Stepwise mutation of a minibinder against an Xcc1710-like domain

The target was an Xcc1710-like domain-containing protein from Gammaproteobacteria.

Target sequence: MELIQERPDFDYVLRGADGQRVLVNDQTLTASCIVSPQRLVTAWPVSALAMLTEDTLAPLFDLKPDVILLGTGERQSFPPASVMAAVLGRGIGLEPMTNAACARTYNVLAGEGRKVVAAFVLPG

Starting binder: QKRVEMEQERTDGRVFDINLPILKNIPAALLLQRFFAANGGDDISSDDFEEAVRRFKEIAKALQ

A model of the two together, with the target as the first chain:
Amino acid sequence: MELIQERPDFDYVLRGADGQRVLVNDQTLTASCIVSPQRLVTAWPVSALAMLTEDTLAPLFDLKPDVILLGTGERQSFPPASVMAAVLGRGIGLEPMTNAACARTYNVLAGEGRKVVAAFVLPG
Amino acid sequence: QKRVEMEQERTDGRVFDINLPILKNIPAALLLQRFFAANGGDDISSDDFEEAVRRFKEIAKALQ
């Protein structure tokens, strides 16, 4: 059963984000989430960068992005080297940044019609 | 306005490289975000960021 309504164009706008929440359209999300132009995933069980693995990255890969914007909280942090290698090995760009930067950068890329995915890691 | 200086500096010396497939595929928004993260401008507002991207793309297009 689908939990996200599919739409013909750019459906999910990031209105802002900080270390504790992500504002998507009219929703406030306080748990880690994945946002793409046509899909919103609200049940991403990753509350710290150390929990990123090939398995927890699978929902990002399933969206078939060209680039992943990784919101790491109030400050830029780098995911484990194994995560960097797994993403780059699939030919996907990976851009760690603050949550605020992730939200604003996503909106621009999504508005350009690019295959962008924003993944926000929030503490659980 | 206050972001013009940074955008002009970023286009210098790279105009003939902009036709390389790798450089042509890097979105202006990602280049600018990398610049702001590295140079202390990461507190830029969303509106100012969108304007900076638009200006950067205009400058890059004019150099083709």
């Amino acid at each position: 059963m689908e939990l996200i309504q599919e739409r013909p164009d750019f459906d999910y706008v990031l209105r802002g984000a900080d270390g504790q929440r992500v504002l998507v359209n009219d929703q406030t999300l306080t748990a880690s989430c994945i946002v793409s132009p046509q899909r919103l995933v609200t049940a991403w069980p990753v509350s710290a960068l150390a929990m990123l693995t090939e398995d927890t990255l699978a929902p990002l890969f399933d969206l078939k992005p060209d680039v992943i914007l990784l919101g790491t909280g109030e400050r830029q942090s780098f995911p484990p080297a194994s995560v960097m290698a797994a993403v780059l090995g699939r030919g996907i760009g990976l851009e760690p940044m603050t949550n605020a930067a992730c939200a604003r950068t996503y909106n621009v890329l999504a508005g350009e019609g690019r295959k962008v995915v924003a993944a926000f890691v929030l503490p659980g | 306005q206050k972001r013009v200086e940074m955008e002009q500096e970023r286009t210098d010396g790279r105009v003939f490289d902009i036709n390389l497939p790798i450089l042509k595929n890097i979105p202006a928004a990602l280049l600018l975000q990398r610049f702001f993260a590295a140079n202390g401008g990461d507190d830029i507002s969303s509106d100012d960021f969108e304007e900076a991207v638009r200006r950067f793309k205009e400058i890059a297009k004019a150099l083709q």

Every structure and binding outcome here came from a prediction, and none was measured.

Step 1. Arg34→Glu + Lys57→Ala in the binder greatly weakened predicted binding relative to the starting design, the first template. Arg34 in helix 1 had formed a salt bridge with target Glu95, and Lys57 in helix 2 another with target Glu112. The variant could not be placed reliably on the target. Reversing one charge and removing the other probably spoiled the match to these acidic residues.

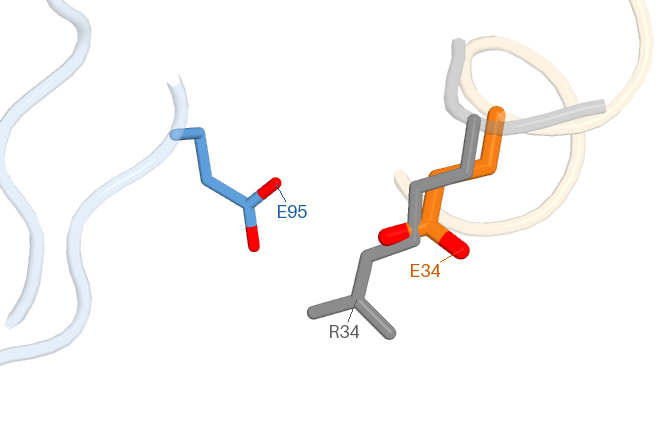
Arg34→Glu overlaid on the template's pose near target Glu95, with the old side chain gray, the new one orange and the target blue. These views use one predicted model apiece and draw its polar contacts as dashes; the description keeps to bonds found in a majority of the models.

Step 2. The Asp42→Glu variant of the binder lost much of its predicted affinity. Asp42, in a loop, had held target Arg104 through a salt bridge and a backbone hydrogen bond. Glutamate kept the charge, yet no dependable binding mode emerged, suggesting that its extra methylene did not fit the local geometry.

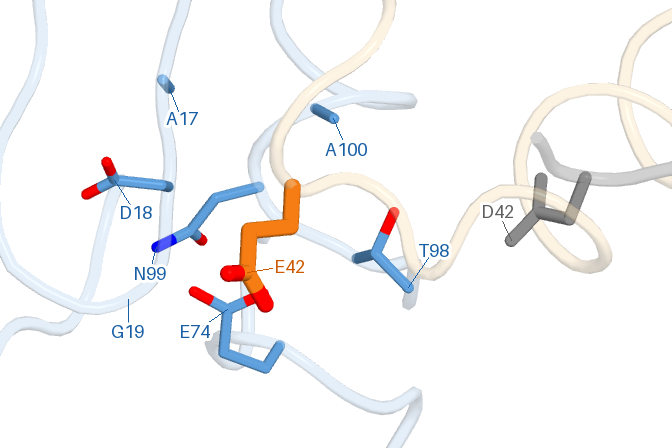
Asp42→Glu overlaid on the template's pose, with target residues including Glu74, Thr98 and Asn99.

Step 3. What Ser46→Ala did to modelled binding was strengthen it, and this variant became the template. Both side chains, in helix 2, only grazed target Arg104, but binder Phe49 gained packing against target Thr105. Alanine favors helices and may have helped seat this one.

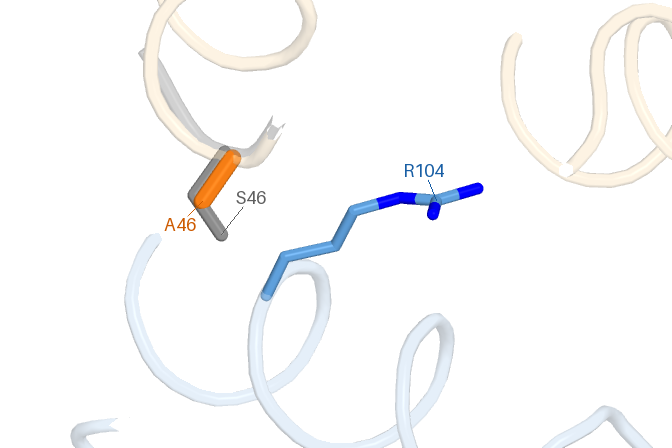
Ser46→Ala beside target Arg104.

Step 4. Predicted affinity after Glu7→Gln stood about level with that of the template. Neither residue, in strand 1, made lasting contact with the target, so the charge there seemed to matter little. The mutation was not kept.

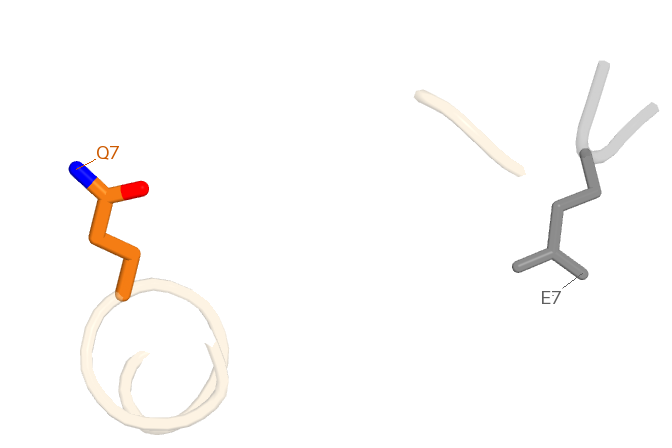
Glu7→Gln with the old binder overlaid on the new pose and no target residue close enough to draw.

Step 5. With Leu30→Ala + Val53→Ala, computed binding deteriorated sharply relative to the template. Leu30 in helix 1 had rested against target Glu95 and Leu109, while Val53 in helix 2 only brushed target Val108 and Glu112. The variant's position became uncertain, plausibly because the alanines offered too little hydrophobic surface.

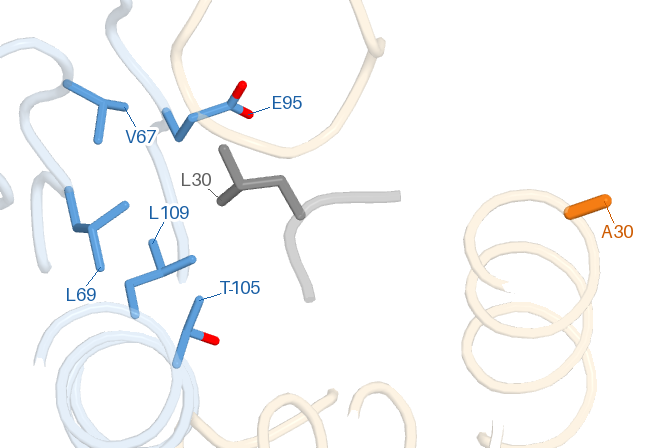
Leu30→Ala overlaid on the template's pose among target Val67, Leu69, Glu95, Thr105 and Leu109.

Step 6. Gln33→His in the binder weakened predicted binding to the target. Gln33 in helix 1 had lain against target Met97 and hydrogen-bonded to target Arg104. Histidine preserved the packing but lost the bond, perhaps because its rigid ring could not put an acceptor where the flexible amide had.

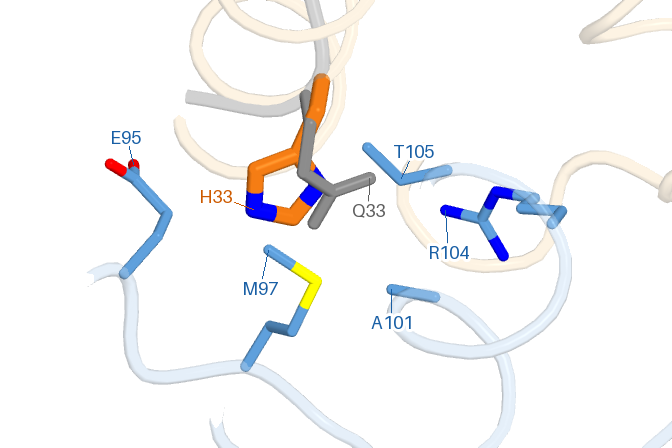
Gln33→His with target Met97, Ala101, Arg104 and Thr105.

Step 7. The Arg34→Met + Ala46→His variant suffered a large loss of computed affinity. Methionine removed the charge that had paired with target Glu95, and histidine added bulk where alanine had scarcely reached target Arg104. No reliable complex was predicted, and either mutation could have been responsible.

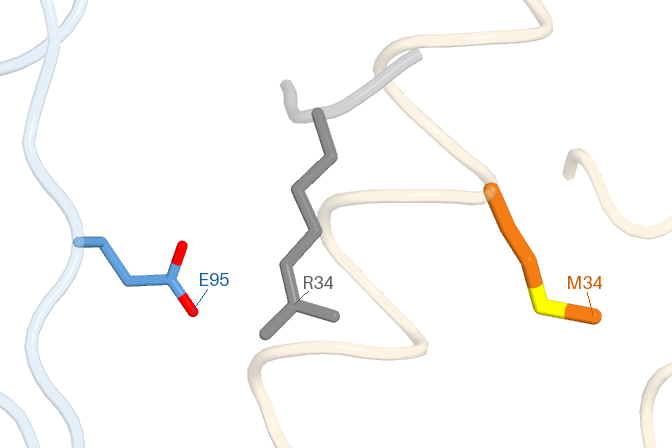
Arg34→Met overlaid on the template's pose near target Glu95.

Step 8. What Leu30→Met + Phe49→Trp did to predicted binding was weaken it severely. Leu30 had contacted target Glu95 and Leu109, and Phe49 in helix 2 had covered Arg104, Thr105 and Val108 on the target helix. Both replacements were hydrophobic, yet the binder found no convincing placement, which suggested that shape mattered at one or both sites.

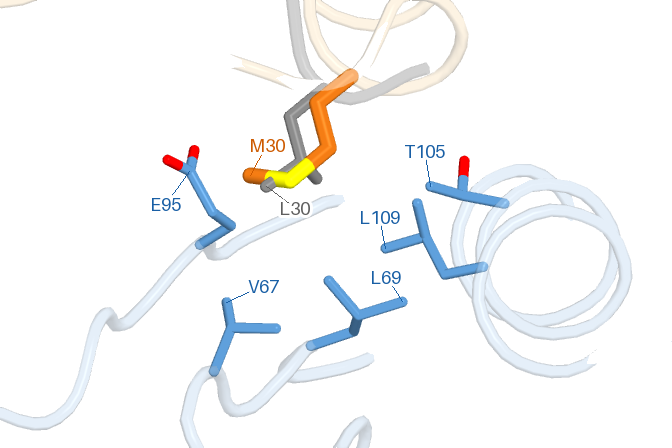
Leu30→Met among target Val67, Leu69, Glu95, Thr105 and Leu109.

Step 9. Modelled affinity after Ile22→Val + Asp42→Thr stood far below that of the template. Loop position 22 had no persistent target contact before or after. Thr42 retained the backbone hydrogen bond to target Arg104 but lost the salt bridge, and binder Ile44 lost its own backbone bond to that arginine. This loosened grip was the likelier cause, although the mutations were not separated.

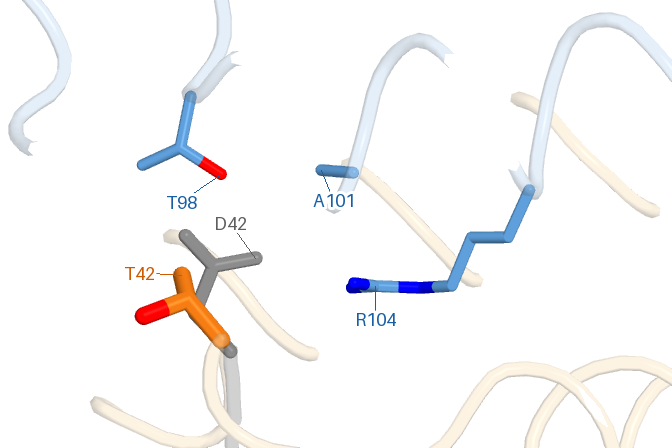
Asp42→Thr with target Thr98, Ala101 and Arg104.

Step 10. With Leu30→Ala alone, predicted binding deteriorated greatly relative to the template. Without leucine's packing against target Glu95 and Leu109, the binder again had no well-defined position. This mutation was thus enough for a loss like that of step 5, probably because a methyl group could not fill the space leucine had occupied.

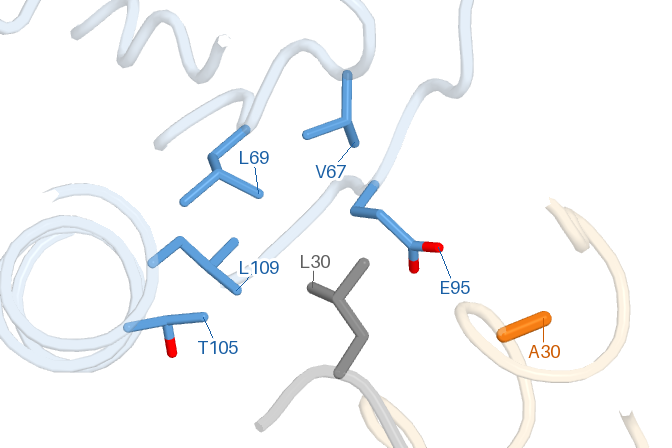
Leu30→Ala superimposed on the template's pose, near target Val67, Leu69, Glu95 and Leu109.

Step 11. Glu7→Gln + Gln8→Phe in the binder greatly strengthened predicted binding, and both joined Ala46 in the new template. Neither strand 1 position engaged the target steadily before or after, so contacts did not explain the gain. Gln7 alone had been neutral in step 4, which pointed to Phe8 or the combination, possibly acting through the binder's own fold.

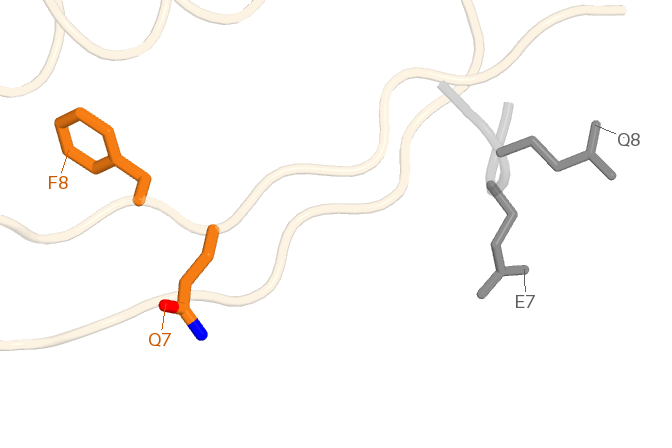
Glu7→Gln + Gln8→Phe with the old binder overlaid on the new pose and no target residue within drawing range.

Step 12. The Gln33→Ile variant lost a great deal of modelled affinity. Isoleucine packed against target Met97 and also Ala101, but its side chain could not hydrogen-bond to target Arg104. Binder Asp42 also lost its salbridge partner Arg104, and binder Phe49 its contact with target Thr105. As in step 6, packing apparently could not replace the glutamine's polar bond.

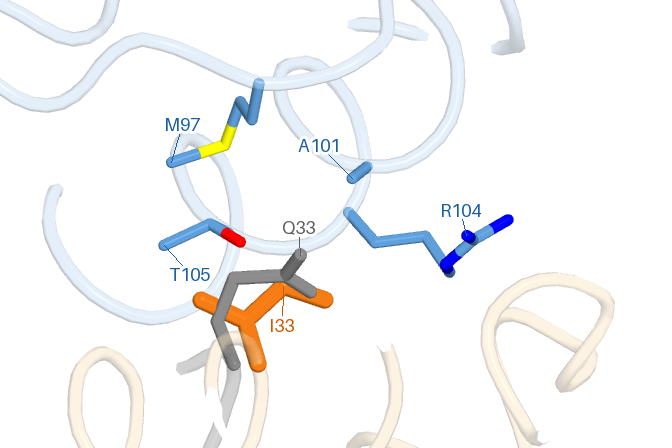
Gln33→Ile with target Met97, Ala101, Arg104 and Thr105.

Step 13. What Ala29→Arg + Arg34→Ser did to computed binding was weaken it drastically. Ala29 in helix 1 had sat against target Val108 and Leu109, a nonpolar patch likely ill-suited to a long, charged side chain. Serine also gave up the salt bridge to target Glu95. No trustworthy arrangement was found, and the two effects could not be told apart.

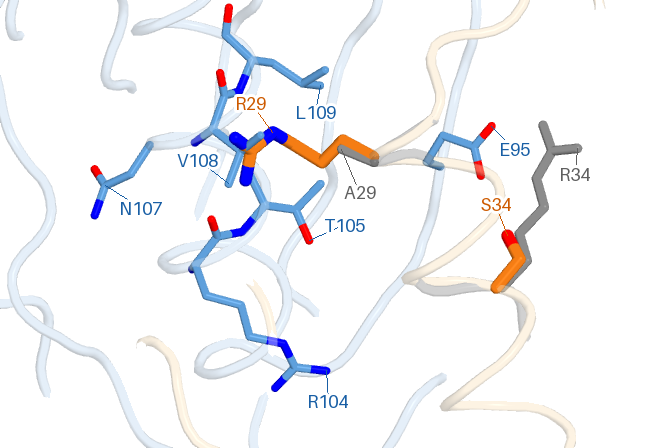
Ala29→Arg + Arg34→Ser overlaid on the template's pose, with target residues including Glu95, Val108 and Leu109.

Step 14. Predicted affinity after Lys57→Arg stood roughly level with that of the template. Arginine maintained the salt bridge to target Glu112 and added packing against it, without evident benefit. Either positive side chain seemed to serve, and the template kept lysine.

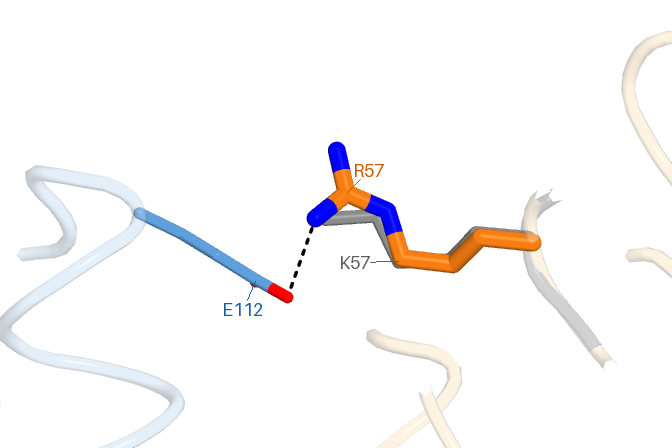
Lys57→Arg beside target Glu112.

Step 15. With Arg34→Glu + Asp42→Thr, modelled binding deteriorated relative to the template. Glu34 put a negative charge near target Glu95, presumably turning attraction into repulsion. Thr42 hardly reached target Arg104, and binder Ile44 lost its backbone bond there. The drop was milder than in steps 1 and 9, perhaps because the newer template was more tolerant, though the accompanying mutations also differed.

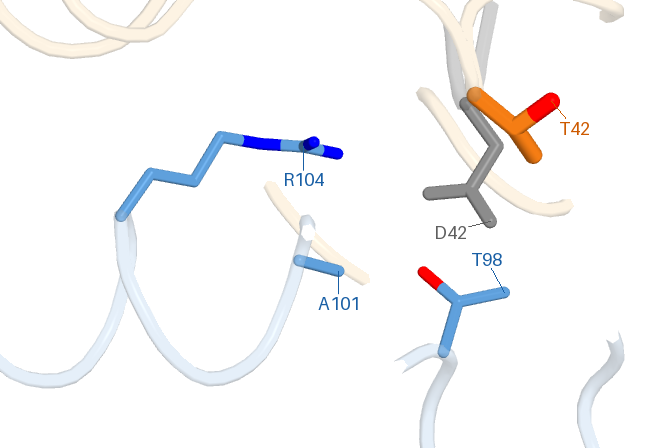
Asp42→Thr near target Thr98, Ala101 and Arg104.

Step 16. Ser45→Asp + Phe49→Gln in the binder greatly weakened predicted binding. Loop position 45 only skimmed target Arg104 in either form. Gln49 traded the ring's broad packing for a hydrogen bond to target Thr105, and binder Asp43 gained one to target Thr98. Meanwhile binder Ala29 and Leu30 came off target Leu109, and binder Gln33 lost its bond to target Arg104. The new polar contacts seemed a poor exchange for hydrophobic packing.

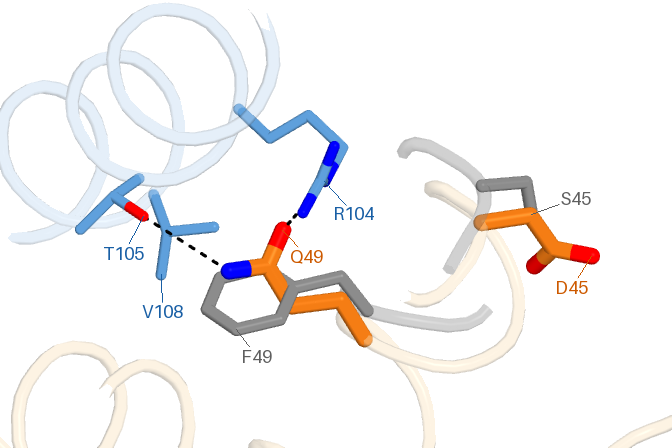
Ser45→Asp + Phe49→Gln with target Arg104, Thr105 and Val108.

Step 17. The Ile26→Tyr + Ala46→Asp variant lost much of its computed affinity. Loop residue Ile26 had made no stable target contact, and Ala46 only a marginal one with target Arg104, yet the variant could not be positioned with confidence. The contacts did not account for this, although aspartate could have destabilized helix 2, or tyrosine disturbed the loop.

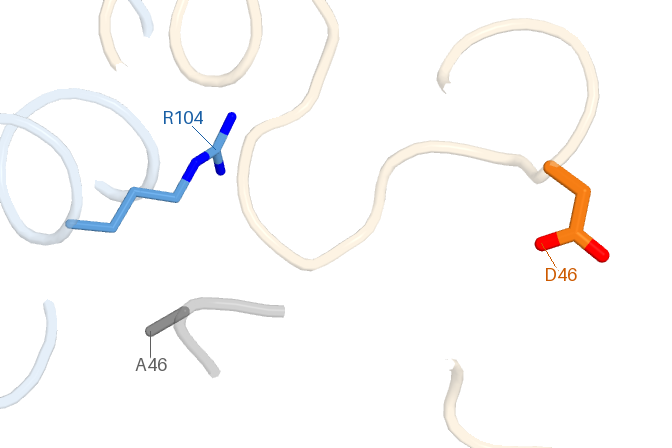
Ala46→Asp overlaid on the template's pose beside target Arg104.

Step 18. What Asn25→Asp did to predicted binding was leave it essentially as it was. This loop position had no consistent target contact with either residue, so the added charge apparently met nothing to attract or repel. The template was retained.

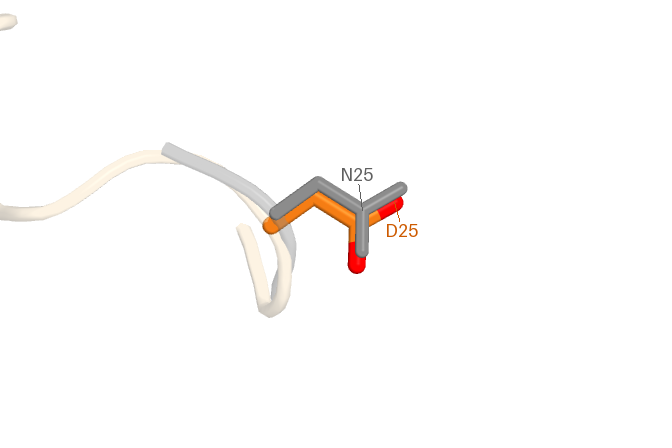
Asn25→Asp, with no target residue near enough to show.

The best design was the template from step 11, carrying Glu7→Gln + Gln8→Phe + Ser46→Ala. It was predicted to bind far better than the start, with a confidently modelled interface.

Final binder: QKRVEMQFERTDGRVFDINLPILKNIPAALLLQRFFAANGGDDISADDFEEAVRRFKEIAKALQ

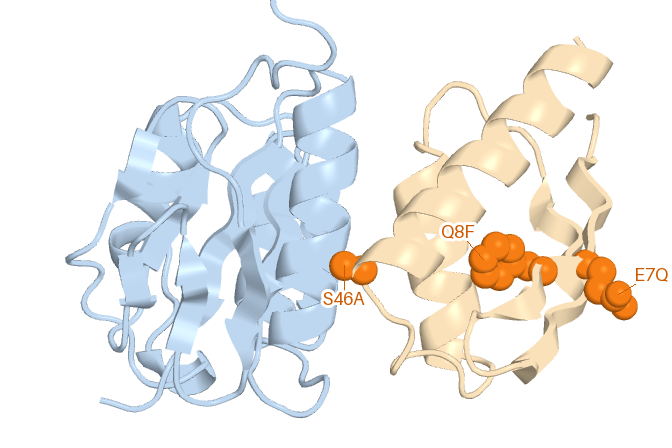
The final complex, with the target pale blue, the binder pale orange and side chains that differ from the start as orange spheres.

The predictions favored a binder that surrounded target Arg104 with well-placed polar partners: a glutamine at binder position 33, a short acidic aspartate at 42, and backbone hydrogen bonds from 42 and 44. Beside these, they favored close hydrophobic packing on the target helix, with binder Phe49 over target Arg104, Thr105 and Val108, and binder Leu30 against target Leu109. Binder Ala29 and Val53 lay against target Val108, and binder Pro27 against target Leu109 and Arg114, though their individual importance was not established. Positive side chains at binder positions 34 and 57 matched target Glu95 and Glu112, with lysine or arginine serving at 57.

The predictions disfavored trimming binder Leu30 to alanine, lengthening Asp42, or exchanging Gln33 for histidine or isoleucine. Variants that replaced Arg34 or Phe49, neutralized Asp42 or enlarged Ala29 also fared worse, although each carried a second mutation. The predicted gains came from keeping the interface residues intact and changing positions at the rim or away from the target.